# Mutational analysis of a minibinder against a DUF433 domain-containing protein

The target was a DUF433 domain-containing protein from Cyanobacteriota.

Target sequence: MDWRKLIHPNPKASTSQPAAPETRLSVEFLLGLFAAGWTQQQVLEKYPALTSEKLRAALAGADSQLVSSIANPELQEIIAQIKE

Starting binder sequence: SPEKKKLLEEGVEILEEIVEFLNSPEKDPEKERRIIAKSKELLRKMRRYEDEDPIIKKLIRMAESIAEYAESEEEAKIAAKGYLKIYKRLAASQ

Modelled complex:
């Protein structure tokens, strides 16, 4: 089964190389999990190499319009604490 | 814009089909091919606006990130469900 093609059948870059750190591709994936209703604990448990500090650093770079489209109260609180 | 709203609503429809397909035990190959064709056409339309609409650009990046970073069908399904909710919220706000 080719579920990758269901979502992104023709990648513009045509390369499968990892996202550069400043591209925020991994931030967008994390936002998808929060949009699905995941808590910070669920994210940290699923990705044990990811610390709370690293998660917050990644979210600090998140696009504000994309974040505002996510109805997840825990995400919104994390973002608010970062912006303090 | 009405054009952006229509693209977002097409995305909602396709994402609903994707999530339903991933939940299906049978994984019908003809349905799979039809969904892939719809996704390809939607991405083609969205890329026309990629350089001028920052939200369209970010939605394309979200699709790329799922394809790149999801390590299983289950992870892809979870991320796609989140993406569906984002599309719905953005479409409603147009």
């Amino acid at each position: 089964m080719d579920w990758r093609k269901l979502i992104h059948p023709n990648p513009k870059a045509s390369t499968s190389q990892p996202a550069a750190p400043e591209t925020r591709l991994s931030v967008e994936f994390l936002l998808g999990l929060f949009a699905a209703g995941w808590t910070q604990q669920q994210v940290l448990e699923k990705y044990p190499a990811l610390t709370s500090e690293k998660l917050r650093a990644a979210l600090a770079g998140a696009d504000s319009q994309l974040v505002s489209s996510i109805a997840n109260p825990e995400l919104q609180e994390i973002i608010a604490q970062i912006k303090e | 814009s009405p054009e952006k709203k229509k693209l977002l609503e097409e995305g909602v429809e396709i994402l609903e089909e994707i999530v339903e397909f991933l939940n299906s035990p049978e994984k019908d190959p003809e349905k799979e091919r039809r969904i892939i064709a719809k996704s390809k056409e939607l991405l083609r339309k969205m890329r026309r606006y990629e350089d001028e609409d920052p939200i369209i650009k970010k939605l394309i990046r979200m699709a790329e990130s799922i394809a790149e970073y999801a390590e299983s069908e289950e992870e892809a399904k979870i991320a796609a469900k989140g993406y569906l909710k984002i599309y719905k919220r953005l479409a409603a706000s147009q």

All structures and effects on binding described here were computed, and none has been tested by experiment.

Step 1. The binder mutations p.Ser72Arg + p.Gly82Val made the modelled interaction much weaker, leaving no reliable bound arrangement. Ser72, in a loop, had grazed target Trp3, while Gly82 in helix 4 lay close to target Gly32, Ala35 and Ala36. A branched valine may not have fitted there, but its effect could not be separated from the arginine's. The starting sequence remained the working design.

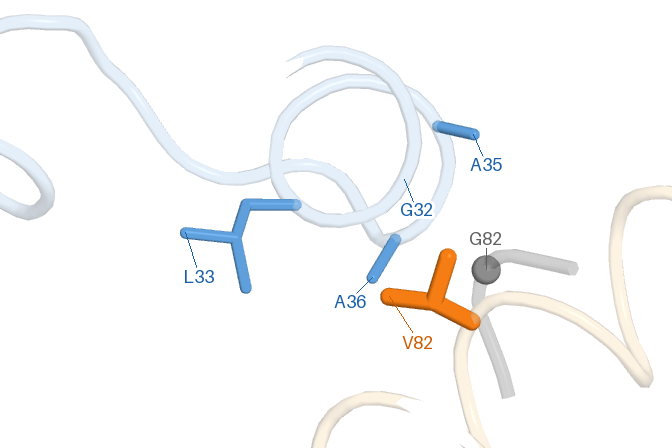
The p.Gly82Val site near target Gly32, Leu33, Ala35 and Ala36, with the old side chain in gray, the new one in orange and target residues in blue. Only one of the repeated predictions is pictured each time, with dashes for its possible hydrogen bonds; only those that persist from model to model count as bonds in the text.

Step 2. With p.Tyr69Gln in helix 3, the modelled interaction became stronger. The tyrosine had rested against target Leu25, Ser26 and Phe29. Glutamine still touched the latter two and hydrogen-bonded to both the backbone and side chain of target Ser26, which also gained a bond from binder Ser65. A flexible polar group apparently suited this serine better than an aromatic ring. The mutation entered the working design.

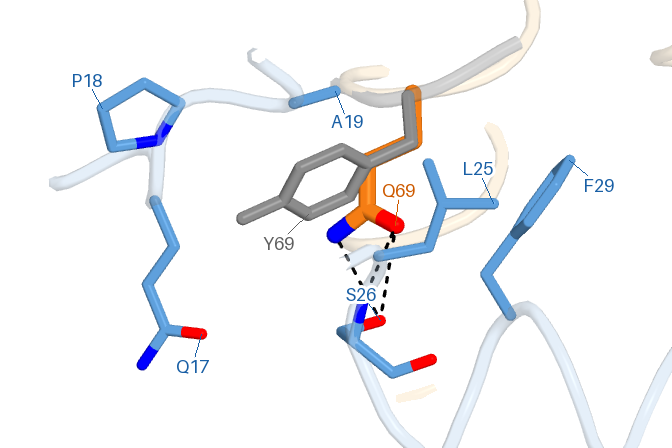
Binder p.Tyr69Gln with nearby target residues, including Leu25, Ser26 and Phe29.

Step 3. Introducing p.Ala67Leu in helix 3 was expected to reduce affinity. Leucine contacted target Arg4 and His8, but the backbone hydrogen bond from this position to Arg4 disappeared. So did the bonds from binder Glu32 to target Asp2 and binder Ser65 to target Ser26. The added nonpolar contact probably did not repay these losses, and alanine was retained.

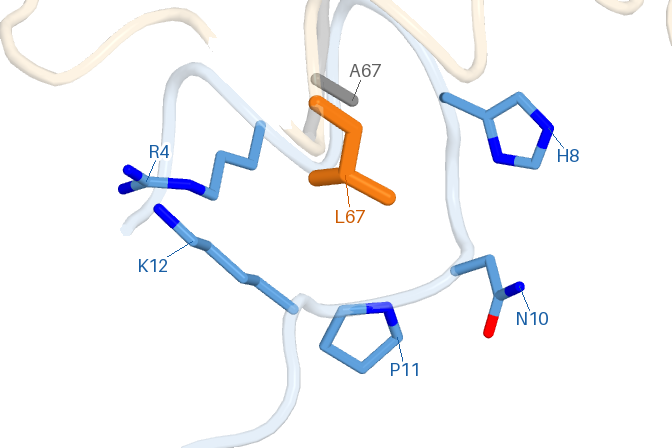
Binder p.Ala67Leu beside target Arg4, His8, Asn10, Pro11 and Lys12.

Step 4. The mutation p.Gln69Glu left the modelled interaction essentially unchanged. Glutamate, similar in shape to glutamine, preserved both hydrogen bonds to target Ser26 and also touched target Arg24 and Leu25, although binder Ser65 lost its bond. Hydrogen bonding seemed to matter more here than charge. The working design kept Gln69.

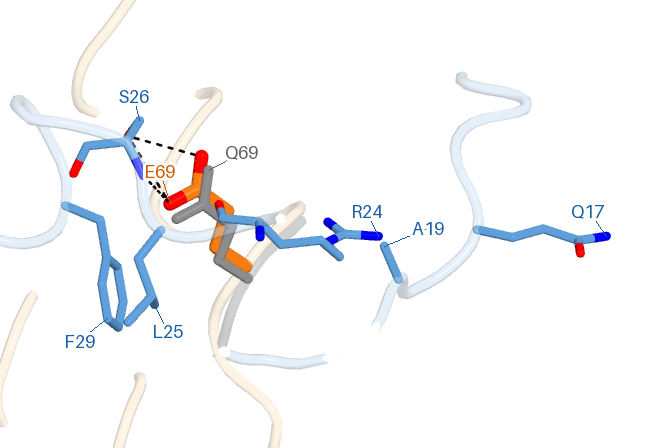
Binder p.Gln69Glu among target residues including Arg24, Leu25, Ser26 and Phe29.

Step 5. Together, p.Ala63Val + p.Gly82Ala were expected to reduce affinity sharply, and no dependable complex was obtained. Ala63 in helix 3 had touched target His8. As in step 1, a side chain had been added at binder position 82, suggesting that even a methyl group might crowd the facing target helix. Neither step isolated that position, however. Both mutations were discarded.

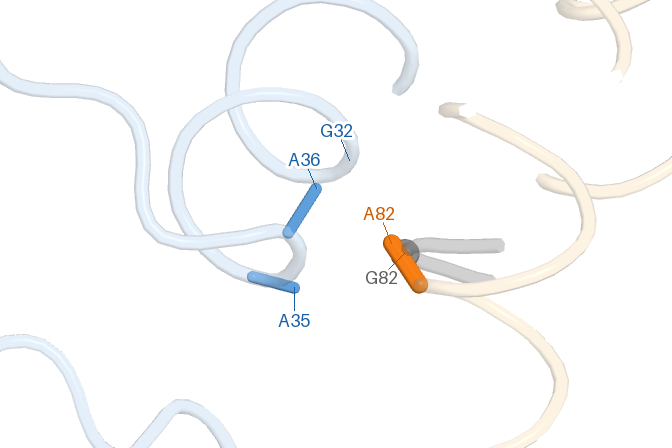
Binder p.Gly82Ala opposite target Gly32, Ala35 and Ala36.

Step 6. No appreciable change in predicted affinity followed p.Glu75Asp in helix 4. The shorter aspartate gave up glutamate's packing against target Lys46 but maintained the salt bridge to it. Either acidic residue thus appeared adequate opposite this lysine, and Glu75 stayed.

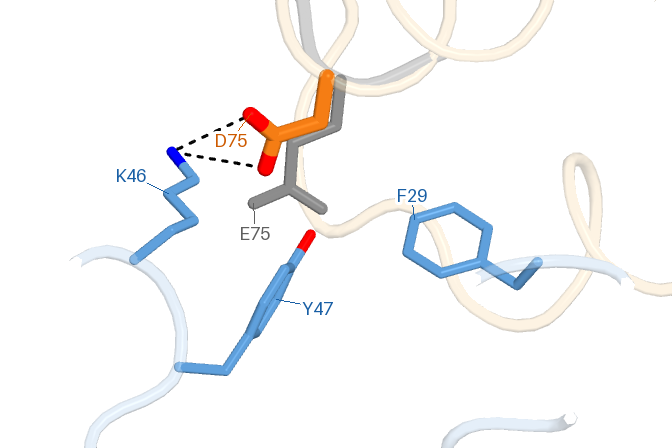
Binder p.Glu75Asp near target Phe29, Lys46 and Tyr47.

Step 7. The pair p.Phe21Leu + p.Ser39Asn strengthened the modelled interaction. In helix 1, leucine touched target Met1 and Leu6, as phenylalanine had. In helix 2, serine had hydrogen-bonded to the backbone of target Leu6, whereas asparagine bonded to the backbones of both Leu6 and Ile7 and remained against Pro9. The extra bond made by the amide was a plausible cause, though the individual contributions were unresolved. Both mutations were carried forward.

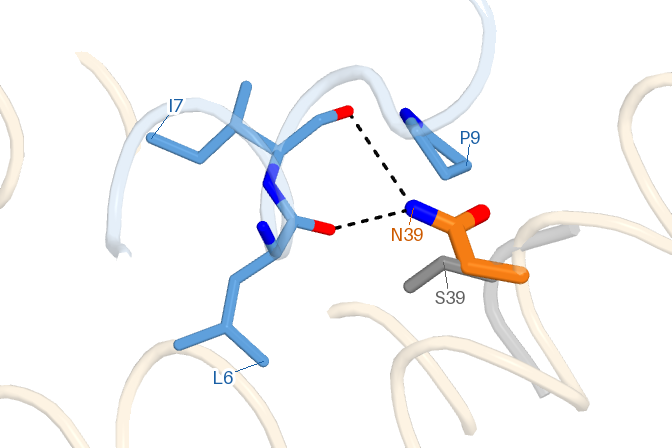
Binder p.Ser39Asn alongside target Leu6, Ile7 and Pro9.

Step 8. Combining p.Asn39Tyr + p.Glu71Asn produced a much weaker modelled interaction. Tyrosine lay against target Ile7 but made neither of asparagine's backbone hydrogen bonds, and binder Glu32 lost its bond to target Asp2. Binder loop position 71 only skimmed target Trp3 and Arg4, both before and after. The contacts therefore pointed toward position 39, without proving it responsible. The pair was not adopted.

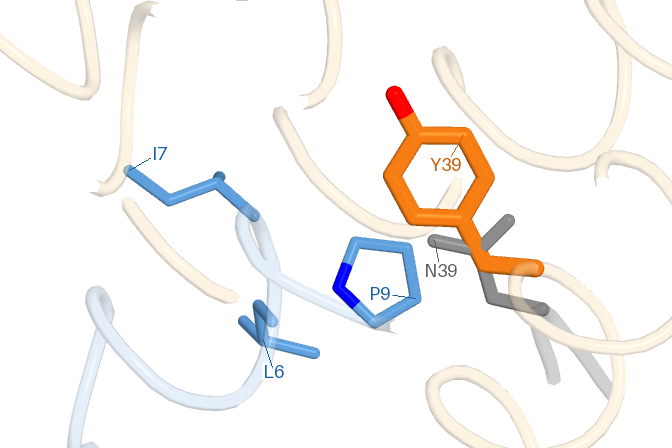
Binder p.Asn39Tyr next to target Leu6, Ile7 and Pro9.

Step 9. Predicted affinity fell with p.Glu32Lys in helix 2. Glutamate had contacted target Met1 and Leu6 and hydrogen-bonded to the backbone of Asp2; lysine merely brushed Met1. Binder Ile18, Leu21 and Ile35 also lost contact with target Leu6. The charge reversal may have unsettled the hydrophobic cluster around the target's N-terminal segment. Glu32 was retained.

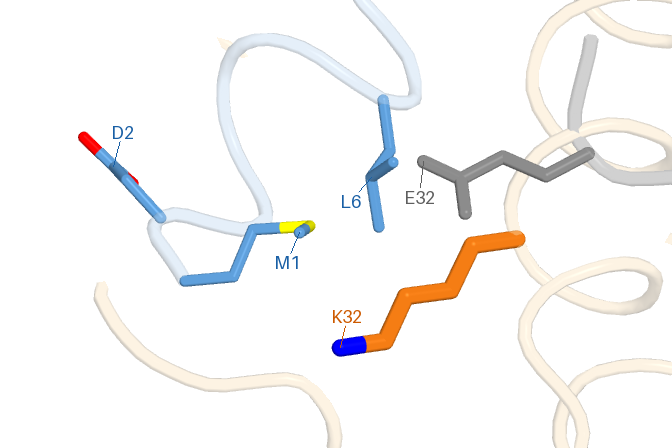
Binder p.Glu32Lys near target Met1, Asp2 and Leu6.

Step 10. The mutation p.Leu90Tyr, near the end of helix 4, was expected to reduce affinity greatly. Leucine had rested on target Ser69, but tyrosine found no stable partner. Far from this site, binder Ile18 and Leu21 separated from target Leu6, and binder Glu32 lost its bond to target Asp2. The larger ring may have shifted the whole binder, since the local loss alone hardly explained the effect. Leucine was kept.

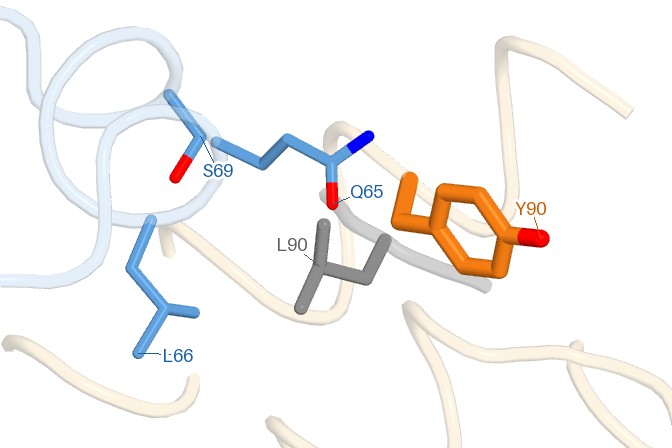
Binder p.Leu90Tyr with target Gln65, Leu66 and Ser69.

Step 11. After p.Ile86Arg in helix 4, the modelled interaction was far weaker and the binder could not be placed with confidence. Isoleucine had sat against target Ala35 and Ile70. This nonpolar patch presumably offered little to compensate for burying a long, charged side chain. The working design kept Ile86.

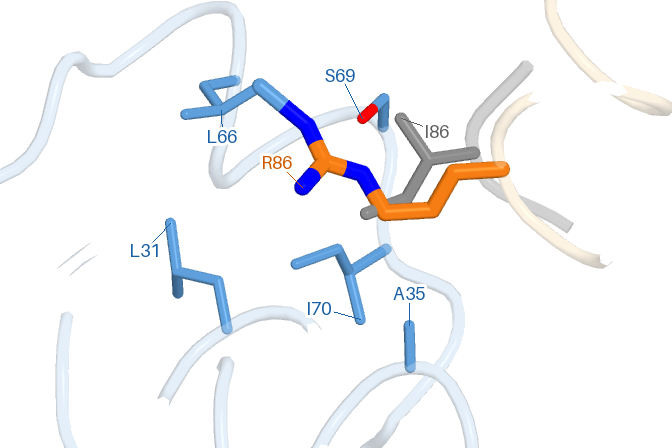
Binder p.Ile86Arg amid target Leu31, Ala35, Leu66, Ser69 and Ile70.

Step 12. On its own, p.Asn39Tyr weakened the modelled interaction severely. Tyrosine touched target Leu6, but both backbone hydrogen bonds and the contact with target Pro9 were gone. Binder Glu32 and Ile35 also withdrew from target Leu6. This mutation was therefore sufficient for a loss like that in step 8, probably because a bulky ring could not replace a small polar group against the target backbone. Asn39 remained.

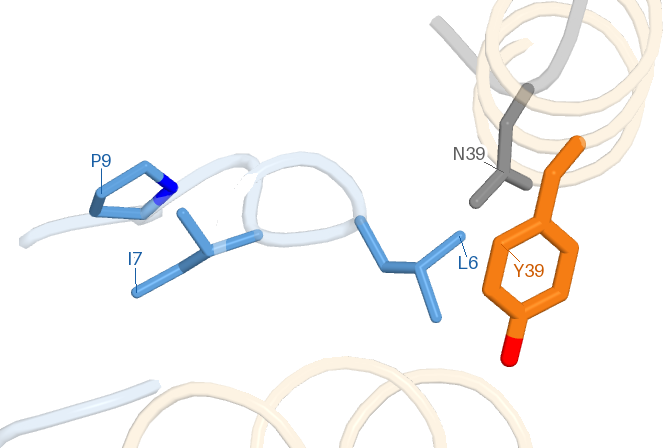
Binder p.Asn39Tyr shown with target Leu6, Ile7 and Pro9.

Step 13. A weaker modelled interaction resulted from p.Ser65Tyr in helix 3. Serine had hydrogen-bonded to target Ser26 and touched Phe29. Tyrosine instead leaned on target Ser26 and Glu28 without that bond, and the salt bridge from binder Arg61 to target Glu28 was lost. The ring may have intruded on this charge pair. The mutation was dropped.

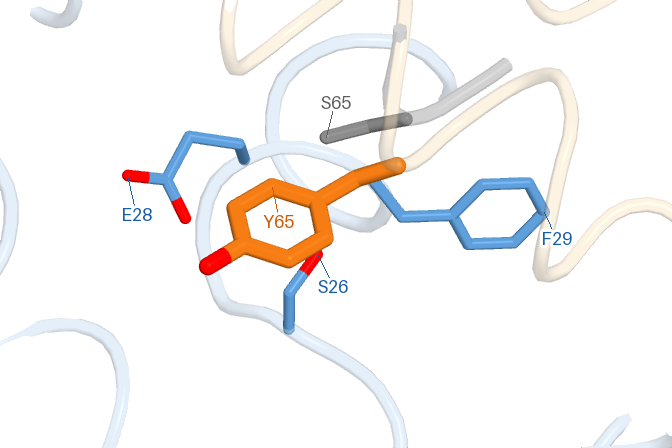
Binder p.Ser65Tyr facing target Ser26, Glu28 and Phe29.

Step 14. The helix 2 mutations p.Glu32Met + p.Lys40Val left predicted affinity about the same. Methionine lost the hydrogen bond to target Asp2 and the contact with Met1 but, unlike lysine in step 9, stayed against Leu6. Valine kept the contact with target Pro9 but not Asn10. Unless the two effects offset each other, packing around target Leu6 seemed more important than the Asp2 bond. The working design was unchanged.

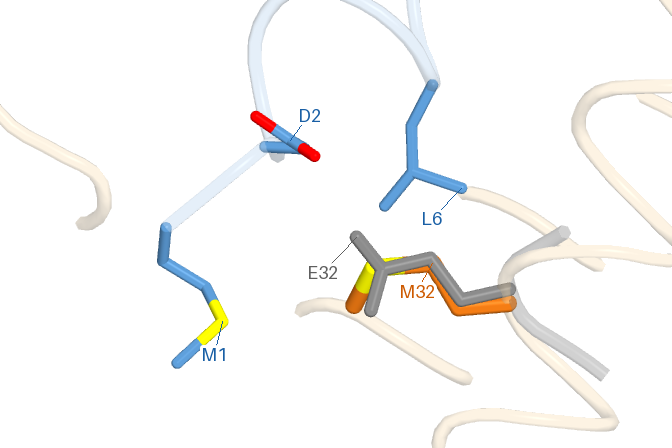
Binder p.Glu32Met close to target Met1, Asp2 and Leu6.

Step 15. The substitution p.Glu75Tyr was expected to reduce affinity. Tyrosine contacted target Trp38 and Lys46 but forfeited glutamate's salt bridge to Lys46 and hydrogen bond to target Tyr47. Binder Glu71 paired with that lysine instead, evidently without making up the difference. Alongside step 6, this suggested a preference for an acid at position 75, and glutamate was kept.

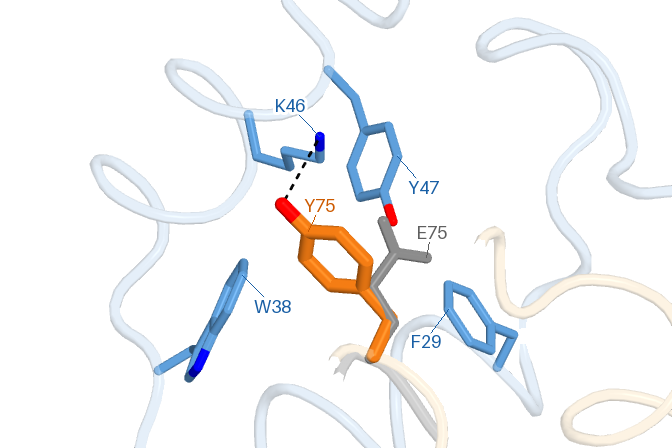
Binder p.Glu75Tyr among target Phe29, Trp38, Lys46 and Tyr47.

Step 16. The mutation p.Ala67Tyr was expected to enhance affinity. Tyrosine preserved alanine's contact and backbone hydrogen bond with target Arg4 while extending to target His8 and Pro11. Flat aromatic rings often pack well against histidine and proline. Unlike leucine in step 3, it added surface without sacrificing the backbone bond, which may explain the difference. Tyr67 joined the working design.

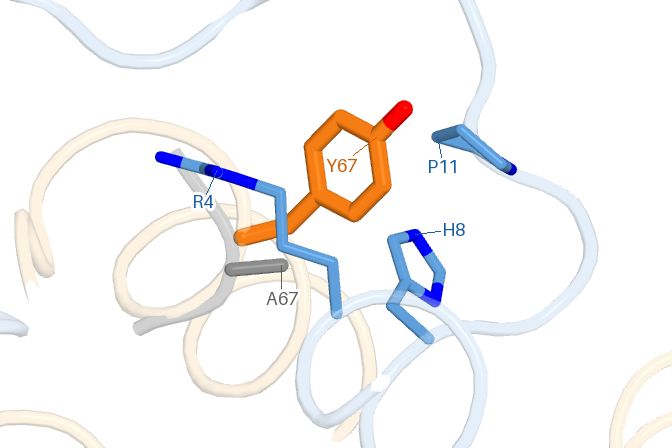
Binder p.Ala67Tyr with target Arg4, His8 and Pro11.

Step 17. With p.Glu50Gln + p.Ala63Ser, the modelled interaction became much weaker. Neutralizing Glu50 in helix 2 removed its salt bridge to target Lys12 and left no persistent contact. Serine at position 63 touched target Ile7 and hydrogen-bonded to His8, which alanine had only rested against. Elsewhere, binder Lys58 lost its salt bridge to target Asp63 and its bond to Gln65. The lost charge pairs may have outweighed the new bond, but neither mutation was tested alone, and neither was kept.

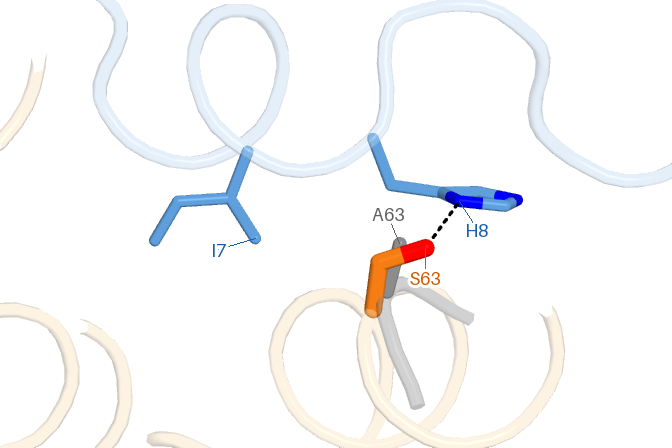
Binder p.Ala63Ser beside target Ile7 and His8.

Step 18. Exchanging basic residues through p.Lys58Arg in helix 3 weakened the modelled interaction. Arginine retained the salt bridge to target Asp63 and the contact with Leu66, but lacked lysine's hydrogen bond to target Gln65. Binder Leu90 also lost touch with that glutamine. Charge alone seemed insufficient, with lysine's smaller tip perhaps better placed to serve both partners. Lys58 was retained.

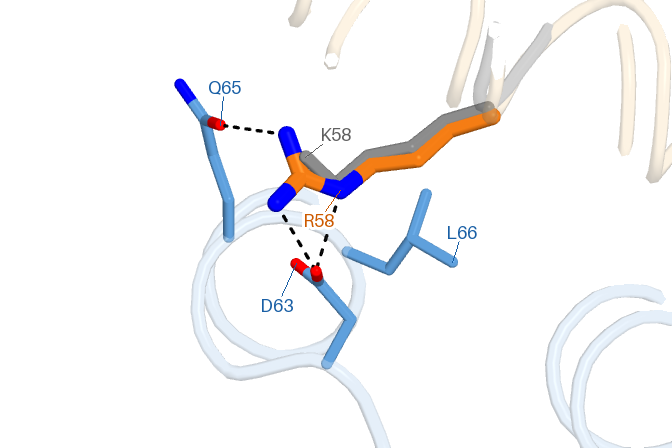
Binder p.Lys58Arg near target Asp63, Gln65 and Leu66.

The best design carried p.Phe21Leu + p.Ser39Asn + p.Ala67Tyr + p.Tyr69Gln. Its interface was predicted with confidence, and its modelled interaction was much stronger than that of the starting binder.

Final binder sequence: SPEKKKLLEEGVEILEEIVELLNSPEKDPEKERRIIAKNKELLRKMRRYEDEDPIIKKLIRMAESIYEQAESEEEAKIAAKGYLKIYKRLAASQ

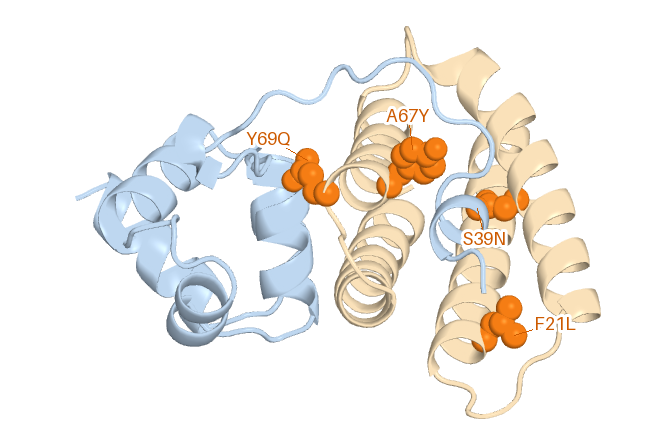
The final complex, with the target in pale blue, the binder in pale orange and side chains that differ from the start as orange spheres.

Overall, the predictions favored a binder that combined hydrophobic packing with hydrogen bonds to the target's backbone. Binder Ile18, Leu21, Ile35 and Ile36 surrounded target Leu6, supported by glutamate, or possibly methionine, at position 32. A compact polar residue at binder position 39 suited the backbone of target Leu6 and Ile7. Tyrosine at binder position 67 covered target Arg4, His8 and Pro11, and glutamine or glutamate at 69 satisfied target Ser26. In helix 4, the models favored aliphatic Ile86 against target Ala35 and Ile70, and Leu90 against target Ser69. They also favored an acid at binder position 75 for target Lys46 and lysine at 58 for target Asp63 and Gln65.

The predictions disfavored tyrosine at binder positions 39, 65, 75 and 90, lysine at 32, leucine at 67, and arginine at 58 and 86. Keeping binder Gly82, Ala63 and Glu50 also appeared prudent, although that evidence came only from paired mutations.